Student: What is the target, and where does the binder sit on it?

Tutor: It is the sigma subunit of an adaptor protein (AP) complex from green plants. The site combines a partly hydrophobic helical patch with a neighbouring strand and loop region near the N-terminus.

Student: Here is the target sequence: MIKCFIVVNNTGVPRLTKFYEHCTPERQQELVRNVFEALHSRADGLCNFVEDAKRFGKGVKLIYRHFATLYFAALVDENESELGILDLIHVFVETLDSCFENVCELDLVFNSGKAYAVLDEIIMAGAVIETSSQAVLRRVDEIARAERFGVGIAHAK

And here is the starting design, a 76-residue minibinder: PNRGEVSDEEFERRKQEFLAAMREFYRRNEPKYAEKVTLDEALAEADEHFDLLLQLDNYPLEKQVEMFLDYLKKKR

This is the structural model for those sequences.
């Protein structure tokens, strides 16, 4: 199970957060801080997997990639493949790059709704539901058209 | 909404600081931006969207200006 997906910048400020388990706002802020602290101090070239029972609890893995000013991170249980989650992060970034043409941090600040829509087409209830960036793009575009001509998806927020 | 504890007076003060910094930065770096975005366009975009630009307050002011001008250039 994917427990959460977190995007933080190089200063620890969250740009996108999604929690697939019940989590109070205080716990969410704590997890974001702990993710950043675990990643910020890591040297370039270390592996993209972190196990830290003190920060995240037993049986939880932190899997991440660093792109420019952003860390893309997932907290997962032992049922998730580390390489499978790295591929998921790649699909997410590739899809964002297609949406925003050379994605940058401000695209997430100014267009967070689209970034969340992309993530929601890849992950549902902590499970991966799509692995093709082209299929994700198609579905995101279909949802955007439906919102312009009808009622928006209320719980997508 | 969780926009922090920014009063209307503080919001306007920070916006005017940002706009002043943008005028100075743009003037110093005009060749980089002028073909894609004019100063007047950049100032108008910053004024309209300053509530979102407050989310960059973790960066130094000049860096915030540079990030926004680079973003506007990319979108043009």
């Amino acid at each position: 199970m994917i427990k959460c997906f977190i995007v933080v910048n190089n200063t620890g400020v969250p740009r996108l957060t999604k929690f697939y388990e019940h989590c109070t706002p205080e716990r969410q802020q704590e997890l974001v801080r702990n993710v950043f602290e675990a990643l910020h101090s890591r040297a370039d070239g270390l592996c993209n997997f972190v196990e830290d029972a003190k920060r995240f609890g037993k049986g939880v893995k932190l899997i991440y990639r660093h792109f420019a000013t952003l860390y893309f991170a997932a907290l997962v249980d032992e049922n998730e493949s580390e390489l499978g989650i790295l591929d998921l992060i790649h699909v997410f970034v590739e899809t964002l790059d297609s949406c925003f043409e050379n994605v940058c941090e401000l695209d997430l600040v100014f267009n967070s709704g689209k970034a969340y829509a992309v993530l929601d087409e890849i992950i549902m209830a902590g499970a991966v539901i799509e692995t093709s960036s082209q299929a994700v793009l198609r579905r995101v575009d279909e949802i955007a058209r439906a919102e312009r001509f009808g009622v928006g998806i209320a719980h997508a927020k | 909404p969780n926009r922090g504890e920014v009063s209307d007076e503080e919001f306007e003060r920070r916006k005017q600081e940002f706009l002043a910094a943008m005028r100075e930065f743009y003037r110093r770096n005009e060749p980089k931006y002028a073909e894609k975005v004019t100063l007047d366009e950049a100032l108008a975009e910053a004024d309209e969207h300053f509530d979102l630009l407050l989310q960059l307050d973790n960066y130094p002011l000049e860096k915030q200006v540079e990030m926004f001008l680079d973003y506007l250039k990319k979108k043009r």

How do they meet?

Tutor: Every structure and binding outcome here is computed from a modelled interface, not measured. Binder helix 2 sets H49, L52 and L53 against target F110, Q55 against target R15 and V109, and L56 against target L106. In the following loop, N58 and Y59 reach target N9, T11, V13 and E105. From helix 3, F68 and Y71 cover target L106 and F110, while K74 and K75 form salt bridges with target D107.

Student: The starting design is our running best, then. Tell me plainly whether M67R+K74L helps or harms binding.

Tutor: It is predicted to harm it greatly. In binder helix 3, M67 only grazes target E105 and L106, while K74 pairs with target D107 and hydrogen-bonds to the N102 backbone. Leucine can do neither, which may matter, but the mutant has no reliable placement and neither edit can be singled out.

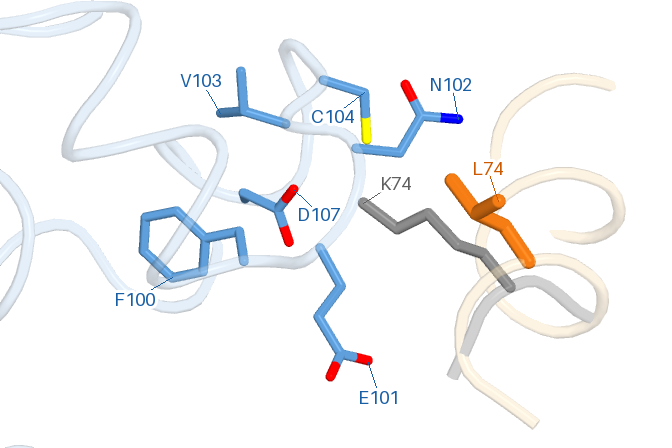
Binder edit K74L near target N102 and D107, with the old side chain gray, the new one orange and target residues blue. The close-ups each come from a single predicted structure, whose polar contacts are dashed; the text follows the consensus of the predictions, so the two can differ.

Student: Will the target be bound less tightly after N58Q+Y59H?

Tutor: Yes, less tightly, by prediction. In the binder loop, Q58 rests against target T11 and V13 but lacks asparagine's hydrogen bond to T11. Y59 hydrogen-bonds to target N9 and E105, which the shorter histidine hardly reaches. A new bond from binder K74 to the target F100 backbone apparently cannot compensate.

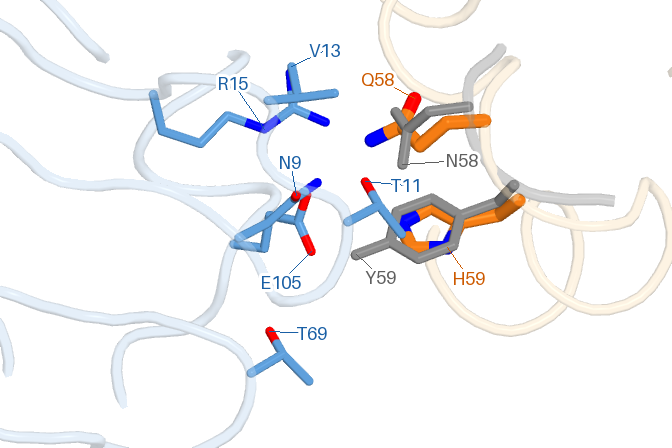
Binder edits N58Q+Y59H with target N9, T11, V13 and E105.

Student: What is the expected outcome of M67T+Y71I relative to the running best?

Tutor: Binding is likely much impaired. Binder Y71 lies across target L106, D107 and F110, whereas M67 is peripheral. Isoleucine may be a poor substitute for that broad ring, although the modelled complex is too uncertain to show new contacts.

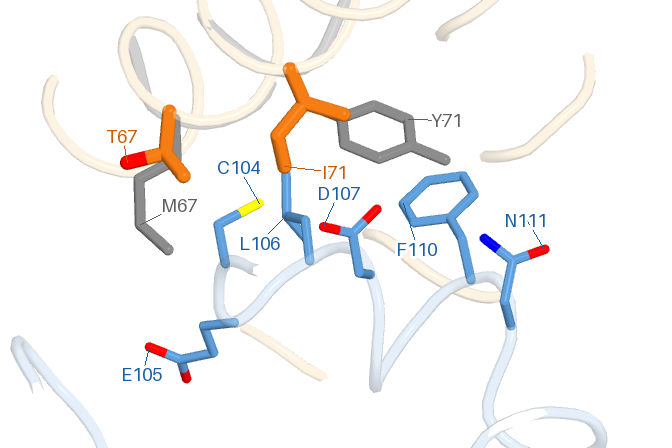
Binder edits M67T+Y71I, overlaid on the earlier design's pose, with target E105, L106, D107 and F110.

Student: Does H49N help or harm?

Tutor: It helps predicted binding, and this mutant becomes the running best. Histidine and asparagine both touch target F110 from binder helix 2. Elsewhere, binder N58 gains a hydrogen bond to target R15. The gain belongs to this lone edit, though its local contacts do not explain why.

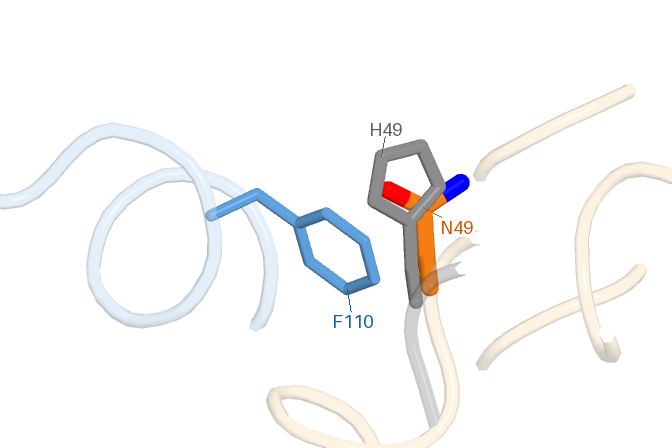
Binder edit H49N beside target F110.

Student: Is the target held less tightly after L52I+Y71F?

Tutor: Yes, the computed binding is weaker. Binder I52 keeps leucine's contact with target F110 and adds V109, while F71 covers target L106, D107 and F110 as tyrosine does. However, binder N58 loses its bond to target R15. That loss or the missing hydroxyl near acidic D107 could contribute.

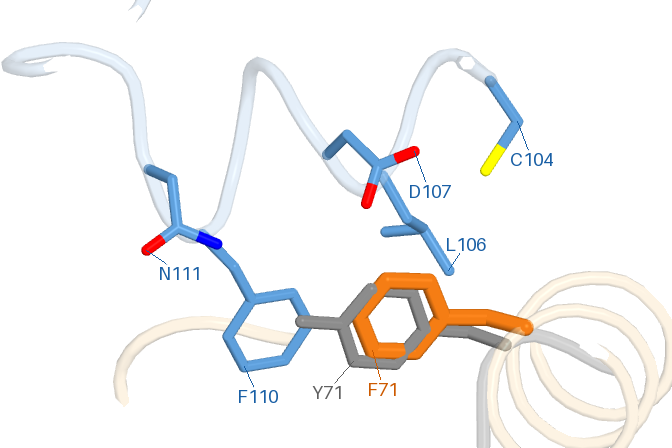
Binder edit Y71F with target L106, D107 and F110.

Student: Report the expected outcome of L52K+N58L.

Tutor: Likely improved, so both edits join H49N in the running best. Binder K52 still leans on target F110, plausibly through the hydrocarbon stretch of lysine. L58 touches target T11, giving up asparagine's V13 contact and hydrogen bonds to T11 and R15. Meanwhile, binder Q55 gains a bond to R15 and Y59 settles against T11, so neighbours may make up the difference.

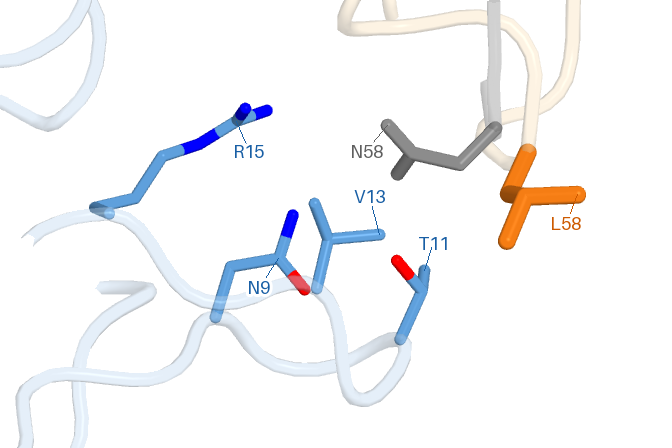
Binder edit N58L with target T11, V13 and R15.

Student: Tell me whether G4E+Q16E+L58Q+Y71W helps or harms.

Tutor: It helps, according to the prediction, and all four edits carry forward. Binder W71 keeps tyrosine's packing against target L106 and F110 and adds a hydrogen bond to D107. Tryptophan's large ring and NH donor seem suited to a greasy patch beside an acid. Binder Q58 reaches target V13 as well as T11, and Y59 bonds to target N9, though Q55 loses its added bond to target R15. Binder positions 4, in a loop, and 16, in helix 1, make no lasting target contact before or after. No edit can take sole credit.

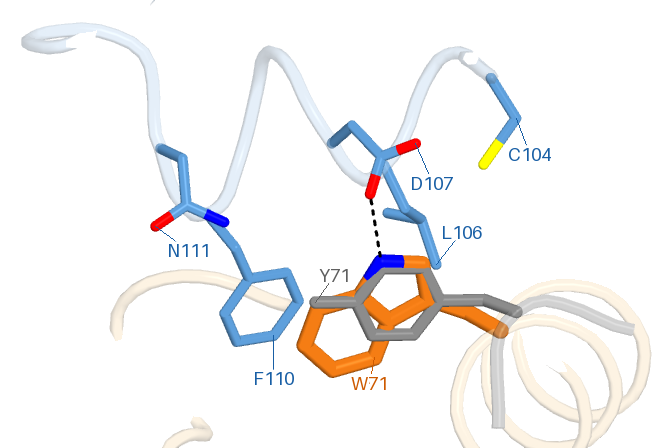
Binder edit Y71W with target L106, D107 and F110.

Student: Will K52E+Y59F loosen the hold on the target?

Tutor: Yes, predicted binding is far weaker. Without the hydroxyl, binder F59 cannot hydrogen-bond to target N9 or E105 and only skims that region. E52 keeps target F110 but loses V109, and brings negative charge toward an already acidic helix. Either edit could be costly.

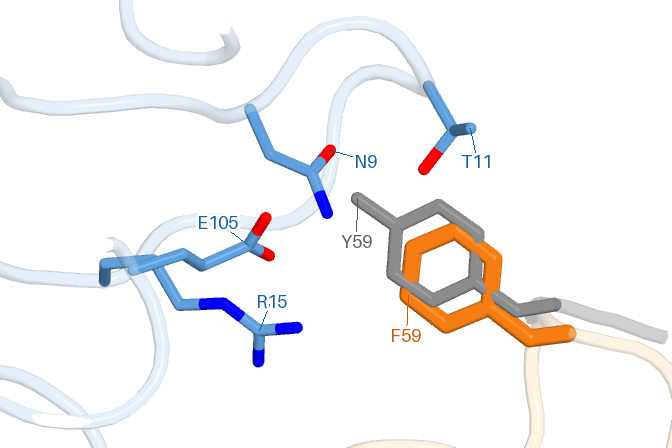
Binder edit Y59F with target N9, T11, R15 and E105.

Student: How is L53M+Q55I expected to compare with the running best?

Tutor: Likely impaired. In binder helix 2, M53 meets target F110 as leucine does. I55 retains the contact with target V109 and the bond to R15, which uses the binder backbone and so needs no polar side chain. These similar contacts leave the decline unexplained.

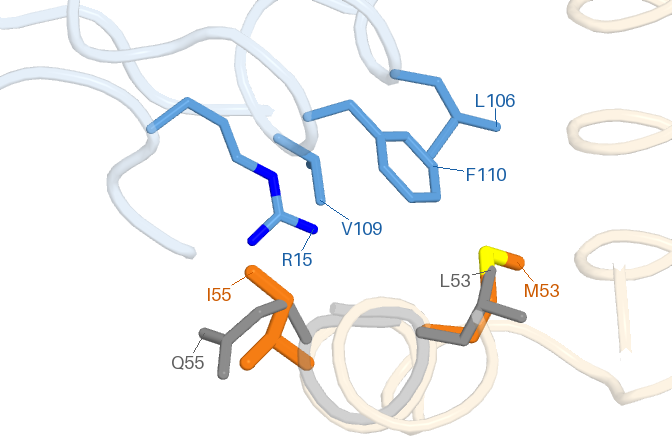
Binder edits L53M+Q55I with target R15, V109 and F110.

Student: Plainly, does L53R+L56F help or harm?

Tutor: It harms predicted binding severely. These binder leucines normally sit against target F110 and L106, respectively. A charge at one position and a bulky ring at the other might disrupt that hydrophobic fit, but no dependable bound arrangement emerges to confirm it.

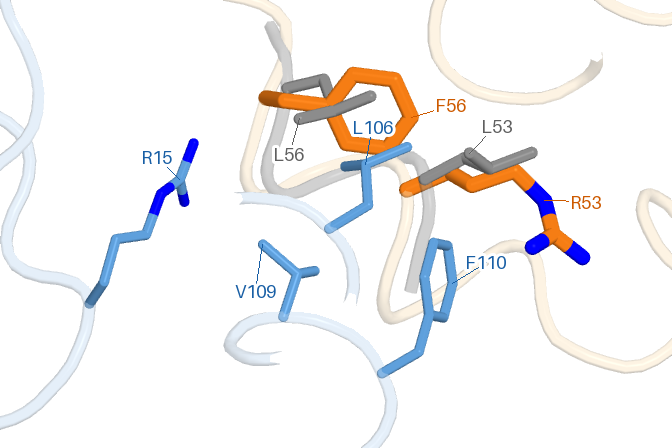
Binder edits L53R+L56F with target R15, L106, V109 and F110.

Student: Will binding be less tight after K52R+L56H+Y59H+F68Y?

Tutor: Yes, much less tight in the model, despite new hydrogen bonds from binder R52 to the target V109 backbone and from H56 to target R15. H59 keeps a bond to target E105 but loses N9 and T11, while Y68 still meets target L106 and F110. Placing polar groups against L106 and shortening residue 59 may cost more than the new bonds return.

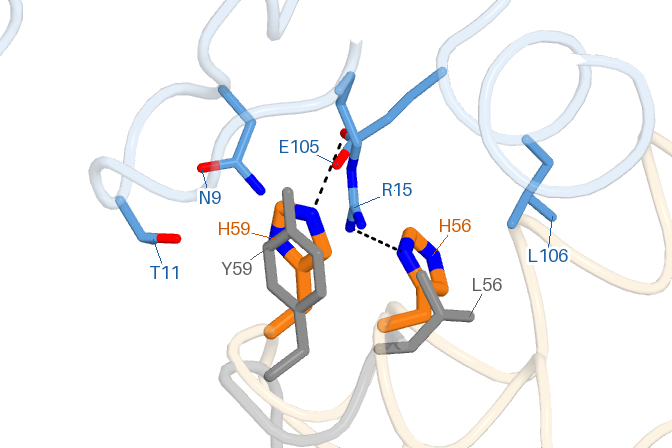
Binder edits L56H+Y59H with target N9, T11, R15, E105 and L106.

Student: Give me the expected outcome of Q58F+W71H.

Tutor: Likely far worse than the running best. There, binder Q58 touches target T11 and V13, and W71 spans target L106 and F110 while bonding to D107. Histidine offers much less hydrophobic surface, a possible cause, but this mutant cannot be placed on the target with confidence.

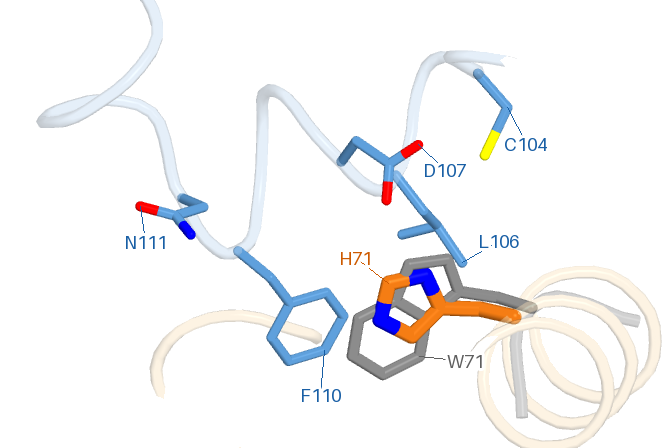
Binder edit W71H with target L106, D107 and F110.

Student: Is F68R a help or a harm?

Tutor: A large harm to computed binding. F68, in binder helix 3, contacts target L106 and F110, and arginine keeps only F110. Since this edit stands alone, it is good evidence that the position matters. A charged group probably fits poorly against these nonpolar side chains.

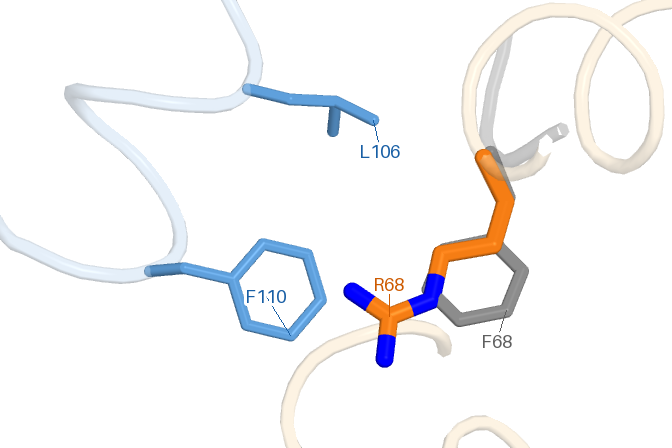
Binder edit F68R with target L106 and F110.

Student: Does M67K+W71Y leave the target less tightly bound?

Tutor: Yes, that is the prediction. Binder K67 turns methionine's marginal contact into a salt bridge with target E105, and K75 gains one with target D107. Y71 still covers target L106 and F110, but hydrogen-bonds to N111 instead of D107. Salt bridges compete with water, and these may not repay the loss of tryptophan.

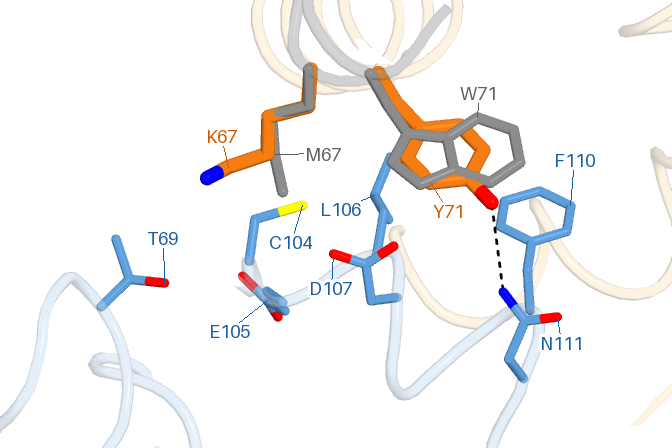
Binder edits M67K+W71Y with target E105, L106, D107, F110 and N111.

Student: What should I expect from L56V+Y59F+F68Y+K74L?

Tutor: Binding is likely heavily impaired. Binder V56 scarcely reaches target L106, Y68 loses it, and F59 has no stable target contact. L74 merely brushes target C104, forfeiting lysine's links to N102 and D107. Binder K75 picks up target D107 and the F100 backbone, apparently too little to offset such widespread losses.

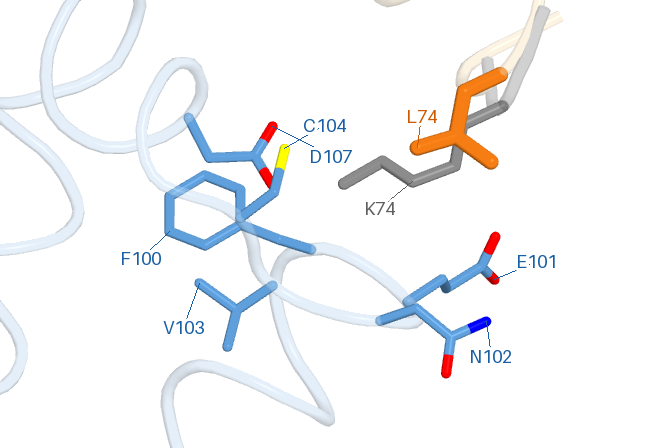
Binder edit K74L with target F100, N102, C104 and D107.

Student: Tell me plainly whether K74H helps or harms.

Tutor: It harms modelled binding. Binder H74 touches target N102 and bonds to the E101 backbone, but lysine's D107 salt bridge and N102 backbone bond are gone. Binder F68 also loses target L106. K75 again steps in at target D107 and F100, which suggests that a neighbouring lysine cannot fully replace one at position 74.

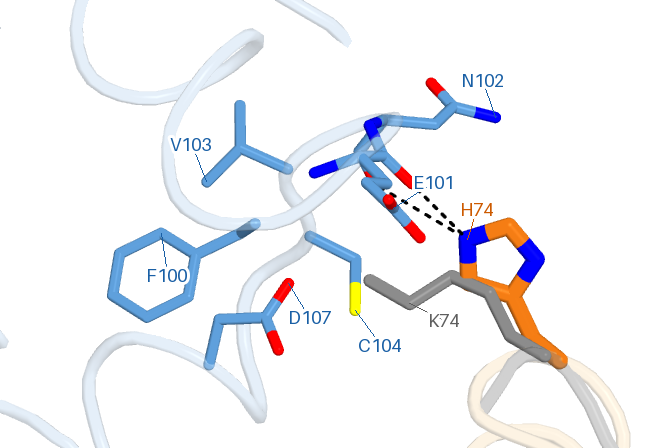
Binder edit K74H with target E101, N102 and D107.

Student: Will the target be bound less tightly after Q55S+F68W?

Tutor: No, more tightly by prediction, making this the running best. Binder S55 keeps the backbone bond to target R15 and adds one from its hydroxyl, while giving up V109. W68 stays on target F110 but leaves L106. Binder M67 gains contact with target E105, whereas Q58 loses target V13 and Y59 its bond to target N9. Serine's bond or the larger ring may outweigh those losses, but their effects cannot be separated.

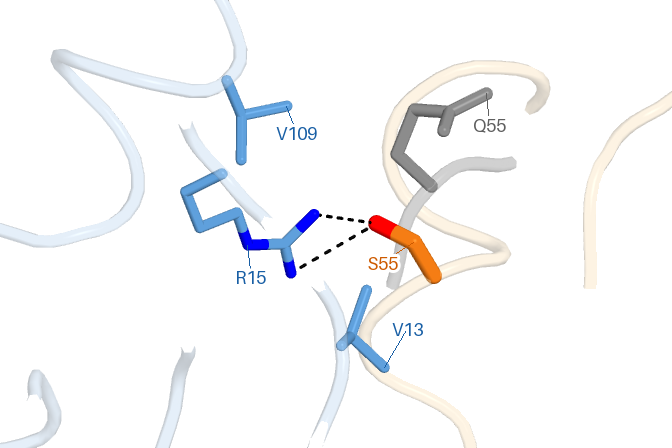
Binder edit Q55S with target V13, R15 and V109.

Student: Which design is best overall?

Tutor: That last mutant, which carries G4E+Q16E+H49N+L52K+Q55S+N58Q+F68W+Y71W relative to the start. It is predicted to bind far better than the starting design, with a confidently modelled interface. Its sequence is: PNREEVSDEEFERRKEEFLAAMREFYRRNEPKYAEKVTLDEALAEADENFDKLLSLDQYPLEKQVEMWLDWLKKKR

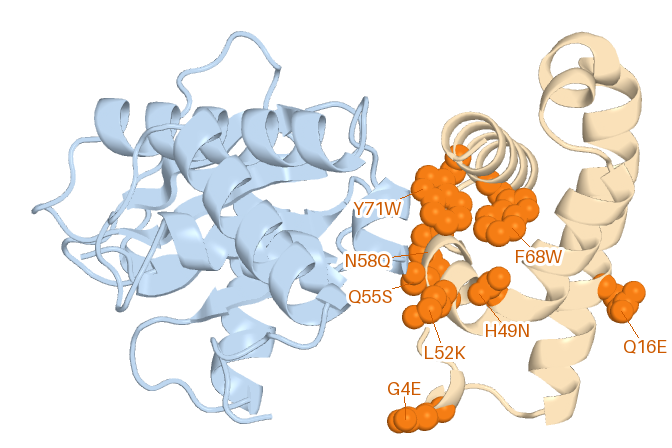
The whole final complex, with the target pale blue, the binder pale orange and side chains that differ from the start as orange spheres.

Student: So what does this target want from a binder?

Tutor: The predictions favor hydrophobic cover over target L106 and F110, supplied by binder leucines at 53 and 56 and large aromatics at 68 and 71. Tryptophan at 71 also bonds to target D107. Alongside these, binder N49 and K52 show that some polar side chains can rest against F110.

Around that patch, they favor well-placed polar partners: binder Y59 for target E105, binder K74 for target D107 and the nearby loop backbone, and binder S55, accepted together with W68, for target R15. Binder position 58 seems more tolerant, with leucine and glutamine both appearing in improved mutants.

They disfavor arginine at 68 and histidine at 74, each shown by a lone edit. With less certainty, because the edits come in groups, they also disfavor replacing Y59 or the leucines at 53 and 56, or shrinking residue 71. Extra hydrogen bonds or salt bridges do not by themselves ensure better predicted binding.